**Computed effects of single substitutions in an antibody Fv against an Ada metal-binding domain-containing protein from Bacteroidales**

The site considered here poses a mixed chemical problem. Two helical stretches of the target present greasy side chains (I7, L11, L43) among charged and polar ones (E3, K4, Q8, N12, K44), and a neighboring loop runs from the positively charged K39 through I40, P41 and L42. A binder must cover the hydrophobic patches while satisfying the charges and exposed backbone between them. The target is the Ada metal-binding domain-containing protein from Bacteroidales, and the binder is an antibody Fv with a heavy chain (HC) and a light chain (LC). Every structure and every binding outcome described below came from computational prediction, not from measurement. Residues are numbered sequentially along each chain as shown, not by an antibody scheme.

Target sequence: MDEKEKIQAILNRDSQYDGVFWYGVKSTGIVCKPSCSAKIPLLKNIELFDNVEDALKNLFKLIYIR

Starting Fv, the first parent sequence: VH: QVQLVQSGAEVKKPGSSVKVSCKASGGSVSYDVISWVRQAPGQGLEWMGWIVIKYDAPNYAQKFQGRVIITADESSNTAYMELNSLKSEDTAVYYCAKFAYIYDPSGYPTLATFLDIWGQGTMVTVSS VL: DIVLTQTPLSLPVSLGDQASISCRSSQSLVDSDGDNSLHWYLQKPGQSPKLLIYKASNRASGVPDRFSGSGSGTDFTLKISRVEAEDLGVYFCSQGLQSPPVTFGAGTKLELK

This is the structural model for those sequences.
Amino acid sequence: MDEKEKIQAILNRDSQYDGVFWYGVKSTGIVCKPSCSAKIPLLKNIELFDNVEDALKNLFKLIYIR
Amino acid sequence: QVQLVQSGAEVKKPGSSVKVSCKASGGSVSYDVISWVRQAPGQGLEWMGWIVIKYDAPNYAQKFQGRVIITADESSNTAYMELNSLKSEDTAVYYCAKFAYIYDPSGYPTLATFLDIWGQGTMVTVSS
Amino acid sequence: DIVLTQTPLSLPVSLGDQASISCRSSQSLVDSDGDNSLHWYLQKPGQSPKLLIYKASNRASGVPDRFSGSGSGTDFTLKISRVEAEDLGVYFCSQGLQSPPVTFGAGTKLELK
């Protein structure tokens, strides 16, 4: 998936991409799946990851995977 | 404060296309979500789709899928909506509008589900 | 798809009257944080819609306190305590809980008798 497709999936909360990529919220350290029910953060504060392990390495503190 | 300024009114023939622009001023909207909403004369509001300008990442309402193309140009801070195969029922005022960001109780900005800033509207008349 | 039903569609008033407008949703609009994803806009004649109330009960910046919103889940109400001439126009409710991200009610026209 390219960045554009990932952004579309996040905004649509598209569960077909759960397990395909993750996004991390830089300000909170939370890692989310595309279908996460949490409010969508300011998009400049997210980082995209192709696997959850890379997300955990890049975020100092894992709080929740949603 | 951000303002959205749209291109001028257009008169079109059935079967043609129209492309409406929406330029933001007074701040960057690169990470904002811009919606397109139309209103036929004397009618209500109809959501057509949205775009994130930075990513040129559109999404479309099912009714308009295949006829509408929403694009963006980050360098000019502008979104565009193109509607193809125009019919008389496409006669409407077309608005662009921006979703707000609001702070949650923890102080973090999140994408709201309401449109806080609207363009002035663009009248598109489709007639023979 | 979520359907929003506004009543009445036309509301004739005299200046100084109280006004009450209903918006009913086919599904609950409560999000994961407990917020109601139901918003109100006013479109004055010849103008773009403007945000009036967000998350059921919060007034947007610059909106007078004679406007109040209430309700939760599926039933929502907008009230104007004393109608002024500048309040005339069409009121729309909207939801943003579901994909697609925006659905509007049909509108309520507030107009002079």

In the starting model, HC Y31, V33, W50, V52 and Y55 covered the helical face, HC Y101 and the 108–111 stretch lay along the loops, and LC D31, D33 and D35 all formed salt bridges with target K39. Each step below was compared with the parent sequence current at that point.

1. The first substitution was S to Y at position 32 of the LC, in CDR-L1. The S32 side chain hydrogen-bonded to the backbone of target S37 and rested against that residue. With S32Y, predicted binding held steady, and the parent sequence was retained. Y32 kept the contact with S37 but not the hydrogen bond; the larger aromatic surface may have offset that loss.

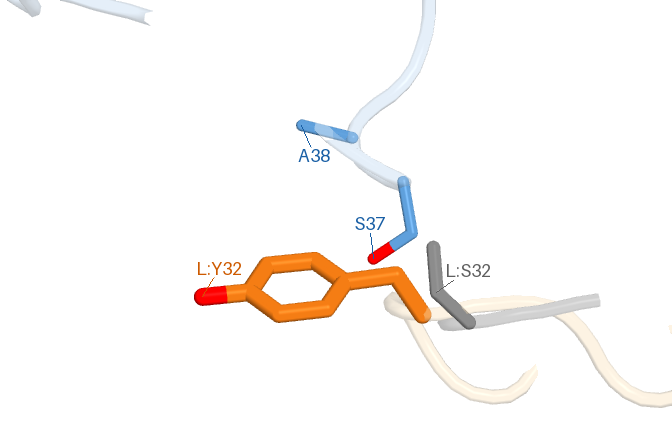
Close-up of LC S32Y, with the old side chain in gray, the new one in orange and target residues S37 and A38 in blue. The close-ups each come from a single predicted structure, whose polar contacts are dashed; some don't hold up in repeat predictions, and the text doesn't count them.

2. Step 2 was T to V at position 110 of the HC, in CDR-H3, where T110 lay against target K39. The substitution seemed, by prediction, to help binding, and T110V was carried into the parent sequence. V110 still lay against K39. HC N59 gained a packing contact with target N12, while LC S32 kept its hydrogen bond to S37 but no longer packed there. Valine is less polar than threonine at similar size, which probably suits the aliphatic part of the lysine.

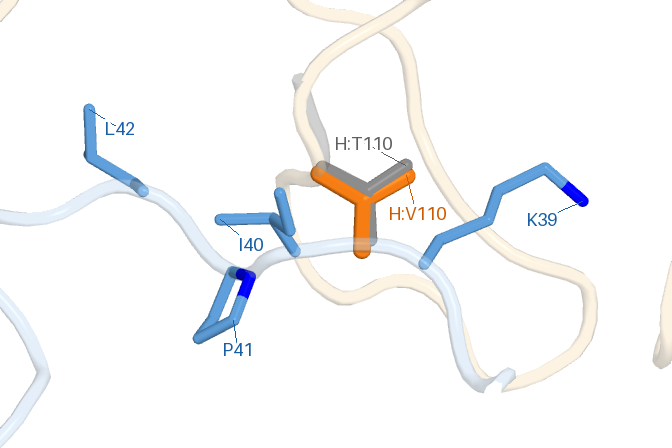
Close-up of HC T110V with target residues K39, I40, P41 and L42.

3. Step 3 was D to Q at position 33 of the LC, in CDR-L1, where D33 formed a salt bridge with target K39. Compared with the parent sequence, D33Q was predicted to reduce affinity for the target, and it was not kept. Q33 still lay against K39, but it is uncharged, so the loss of ionic pairing is the likely reason.

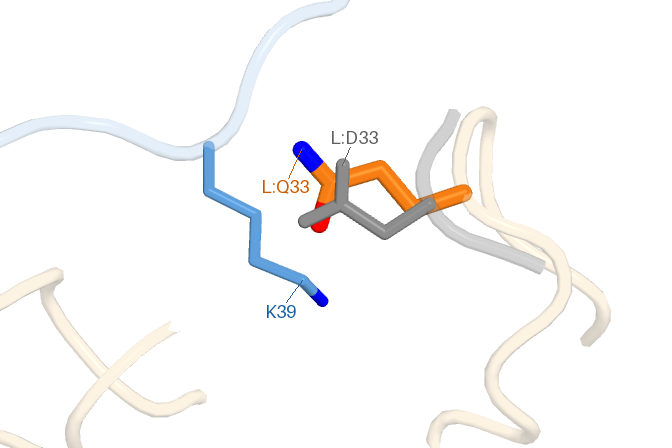
Close-up of LC D33Q with target residue K39.

4. Step 4 was Y to M at position 55 of the HC, in CDR-H2, where Y55 covered target E3 and I7. The prediction placed Y55M far below the parent sequence, which stood unchanged. The model found no reliable placement for the variant, so no new contacts can be described. Methionine is hydrophobic but lacks the aromatic ring and hydroxyl, and one or both may matter here.

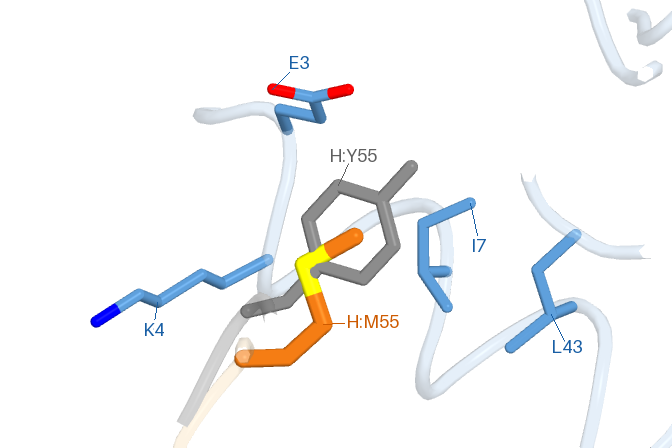
Close-up of HC Y55M with target residues E3, K4, I7 and L43.

5. Step 5 was A to M at position 57 of the HC, also in CDR-H2, where the small A57 sat against target I7. The binder was altered by A57M, and its predicted grip on the target was greatly loosened; the parent sequence was retained. No dependable pose emerged. The longer side chain was probably too large for the space beside the helix.

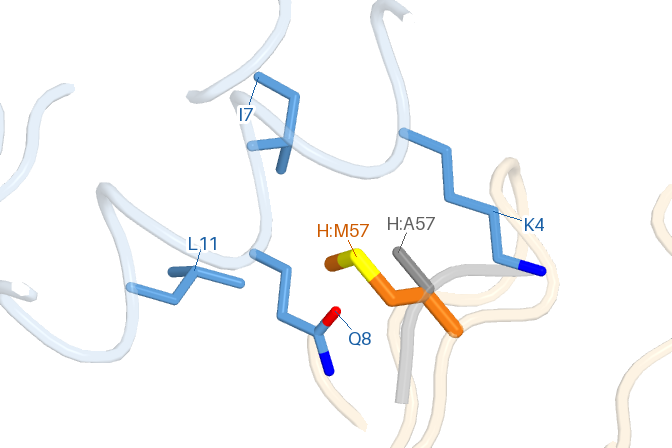
Close-up of HC A57M with target residues K4, I7, Q8 and L11.

6. Step 6 returned to position 55 of the HC, with Y to R. The parent Y55 again covered target E3 and I7. With Y55R, predicted binding weakened severely, and the substitution was dropped. The model again gave no trustworthy pose. Arginine's positive charge could in principle have suited E3, but it evidently did not make up for the tyrosine, perhaps because the aromatic surface over I7 was lost.

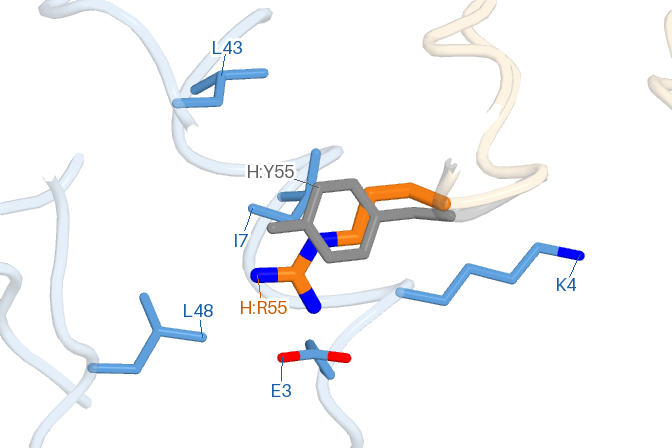
Close-up of HC Y55R, laid onto the pose of the earlier design, with target residues E3, K4, I7, L43 and L48.

7. Step 7 was Y to D at position 31 of the HC, in CDR-H1, where Y31 lay over target L43 and K44. The substitution seemed, by prediction, to hurt binding, and the parent sequence was kept. D31 made only marginal contact with L43 and K44. New contacts from HC A57 to K4 and Q8, and from HC I102 to K39, did not compensate. A short, charged side chain probably covers leucine poorly, even with a lysine nearby.

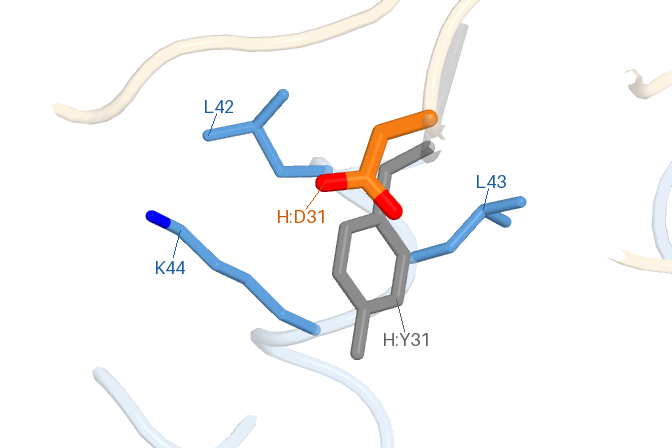
Close-up of HC Y31D with target residues L42, L43 and K44.

8. Step 8 was P to F at position 109 of the HC, in CDR-H3. P109 packed on target L42 and shared a backbone-to-backbone hydrogen bond with it. Compared with the parent sequence, P109F was predicted to reduce affinity sharply, and it was not adopted. The backbone hydrogen bond survived, but the packing on L42 disappeared, as did that of HC N59 on N12. The bulkier ring apparently could not settle against the leucine.

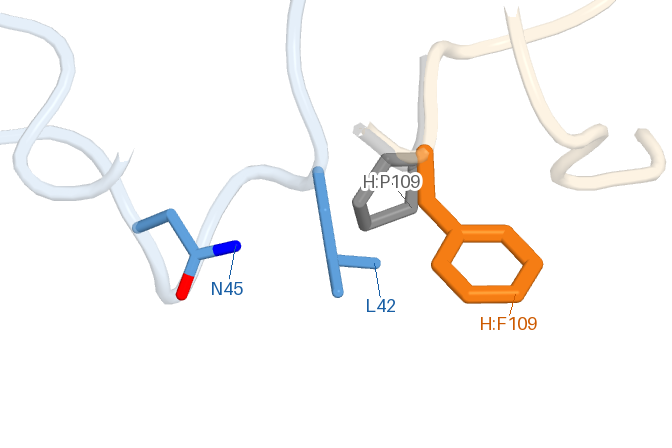
Close-up of HC P109F with target residues L42 and N45.

9. Step 9 was V to Y at position 110 of the HC, the valine introduced in step 2, which lay against target K39. The prediction placed V110Y level with the parent sequence, which was left as it was. Y110 kept the K39 contact. HC A57 gained contact with Q8 and LC S32 with S37, while HC N59 lost its packing on N12. A large aromatic side chain can presumably also cover the lysine's aliphatic part.

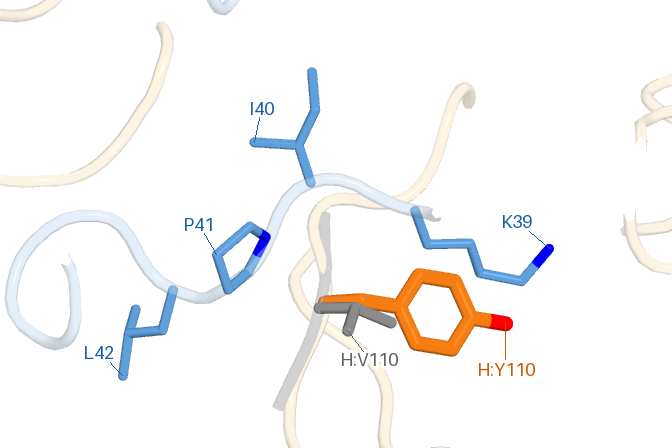
Close-up of HC V110Y with target residues K39, I40, P41 and L42.

10. Step 10 was V to W at position 33 of the HC, in CDR-H1, where V33 packed on target L11. The binder was altered by V33W, and its grip on the target was, by prediction, greatly loosened; the valine stayed. No convincing pose was obtained. Tryptophan is hydrophobic like valine but far larger, so crowding is the likelier explanation.

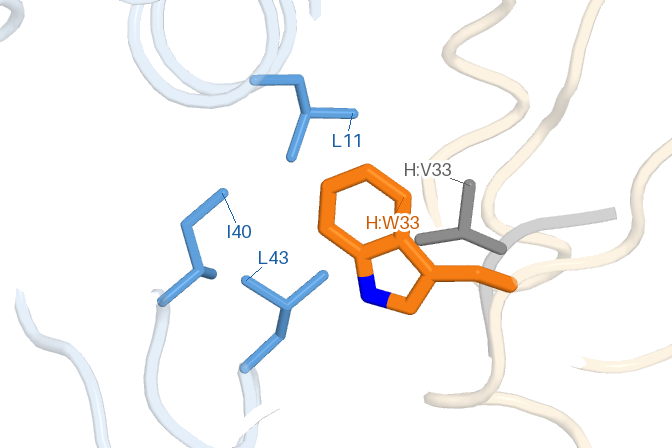
Close-up of HC V33W with target residues L11, I40 and L43.

11. Step 11 was A to F at position 57 of the HC, where A57 again sat against target I7. With A57F, predicted binding weakened severely, and the parent sequence was retained. As with methionine at this position, the model could not place the variant reliably. Flexible or aromatic, a large side chain seems to be poorly accommodated here.

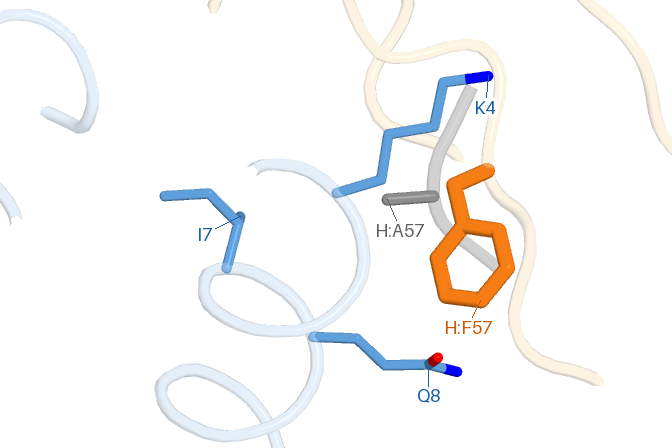
Close-up of HC A57F with target residues K4, I7 and Q8.

12. Step 12 was D to W at position 35 of the LC, in CDR-L1, where D35 formed a salt bridge with target K39. The substitution seemed, by prediction, to hurt binding, and it was not kept. W35 lay against K39, but without a negative charge; aromatic contact probably did not replace the ionic one.

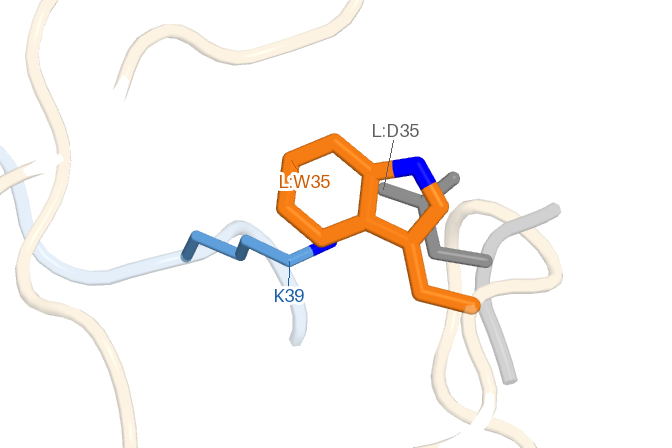
Close-up of LC D35W with target residue K39.

13. Step 13 was V to A at position 110 of the HC, where V110 lay against target K39. Compared with the parent sequence, V110A was predicted to reduce affinity for the target, and the valine was retained. A110 still touched K39, but its smaller side chain probably covers less of the lysine.

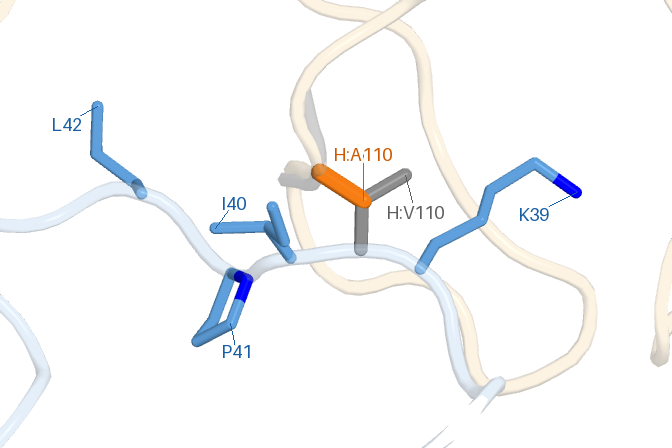
Close-up of HC V110A with target residues K39, I40, P41 and L42.

14. Step 14 was P to R at position 109 of the HC, where P109 packed on target L42 and shared the backbone hydrogen bond with it. The prediction placed P109R below the parent sequence, which went forward unchanged. R109 preserved both contacts with L42, though HC N59 no longer packed on N12. A charged side chain may be a poorer partner for leucine than proline, but the contacts alone do not settle the matter.

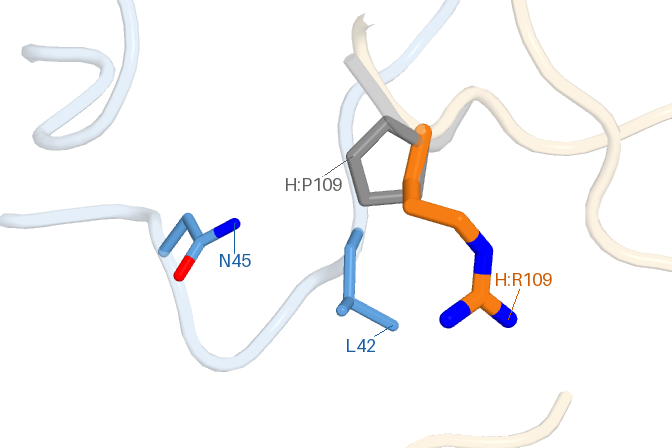
Close-up of HC P109R with target residues L42 and N45.

15. Step 15 was Y to S at position 101 of the HC, in CDR-H3, where Y101 lay against target L42. The binder was altered by Y101S, and its predicted grip on the target was kept as it was; the parent sequence remained in place. S101 still touched L42, and HC A57 gained contact with K4, but the backbone hydrogen bond between HC P109 and L42 was lost. The tyrosine's bulk was apparently not essential.

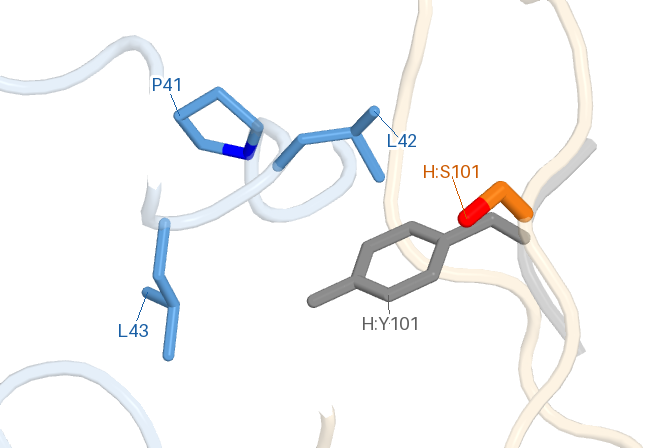
Close-up of HC Y101S with target residues P41, L42 and L43.

16. Step 16 was P to T at position 58 of the HC, in CDR-H2, where the backbone of P58 hydrogen-bonded to target Q8. With P58T, predicted binding improved, and the substitution joined the parent sequence. T58 kept that backbone hydrogen bond. Nearby, HC W50 and A57 gained contact with Q8, and HC D56 exchanged its backbone hydrogen bond to K4 for a salt bridge, while N59 lost its packing on N12. The new charge pairing may account for part of the gain.

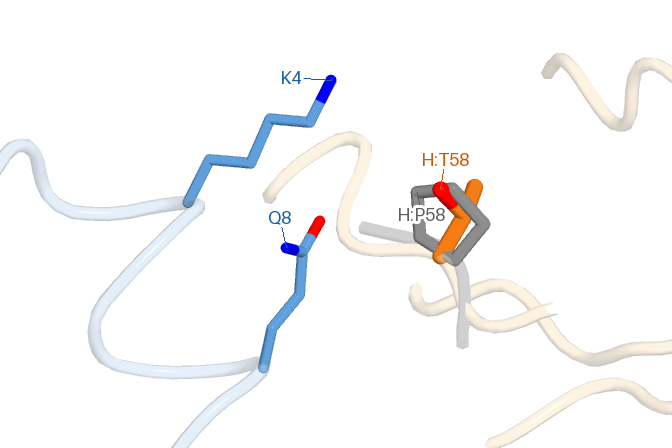
Close-up of HC P58T with target residues K4 and Q8.

17. Step 17 was P to R at position 101 of the LC, in CDR-L3, where P101 had no steady contact with the target. The substitution seemed, by prediction, to help binding, and P101R was carried forward. R101 made no steady contact either. LC P100 gained packing on target L11, whereas HC V33 lost its contact with L11 and HC N59 its hydrogen bond to N12. These mixed changes do not explain the improvement.

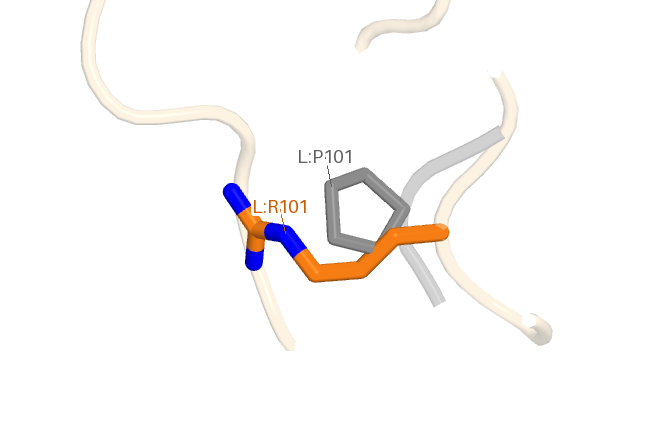
Close-up of LC P101R, with no target residue close enough to be drawn.

The best design overall was the one reached at step 17. It combines HC T110V, HC P58T and LC P101R, and it was predicted to bind far better than the starting Fv, with a confidently modelled interface.

Best Fv: VH: QVQLVQSGAEVKKPGSSVKVSCKASGGSVSYDVISWVRQAPGQGLEWMGWIVIKYDATNYAQKFQGRVIITADESSNTAYMELNSLKSEDTAVYYCAKFAYIYDPSGYPVLATFLDIWGQGTMVTVSS VL: DIVLTQTPLSLPVSLGDQASISCRSSQSLVDSDGDNSLHWYLQKPGQSPKLLIYKASNRASGVPDRFSGSGSGTDFTLKISRVEAEDLGVYFCSQGLQSPRVTFGAGTKLELK

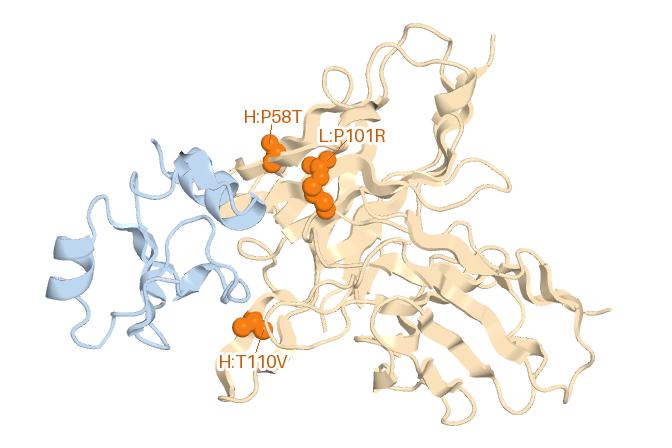
The whole final complex, with the target in pale blue, the binder in pale orange and the side chains that differ from the start as orange spheres.

Taken together, the predictions favor a binder that matches each part of this surface separately. Over the helices, HC position 55 favors tyrosine above target E3 and I7, since neither methionine nor arginine could stand in for it. HC position 31 favors tyrosine over aspartate beside L43 and K44. HC position 57 calls for a small residue, and HC position 33 favors valine over tryptophan; added bulk at either is best avoided. At K39, LC positions 33 and 35 favor aspartate, and losing the negative charge at either was predicted to cost affinity. HC position 110 favors valine over threonine or alanine, with tyrosine an equal alternative. HC position 109 favors proline against L42 over phenylalanine or arginine. LC position 32 and HC position 101 appear more tolerant, each having accepted one very different side chain without predicted loss. Threonine at HC position 58 is favored over proline, perhaps through the neighboring D56 and K4, whereas the benefit of arginine at LC position 101 remains unexplained and is the least secure lesson to transfer elsewhere.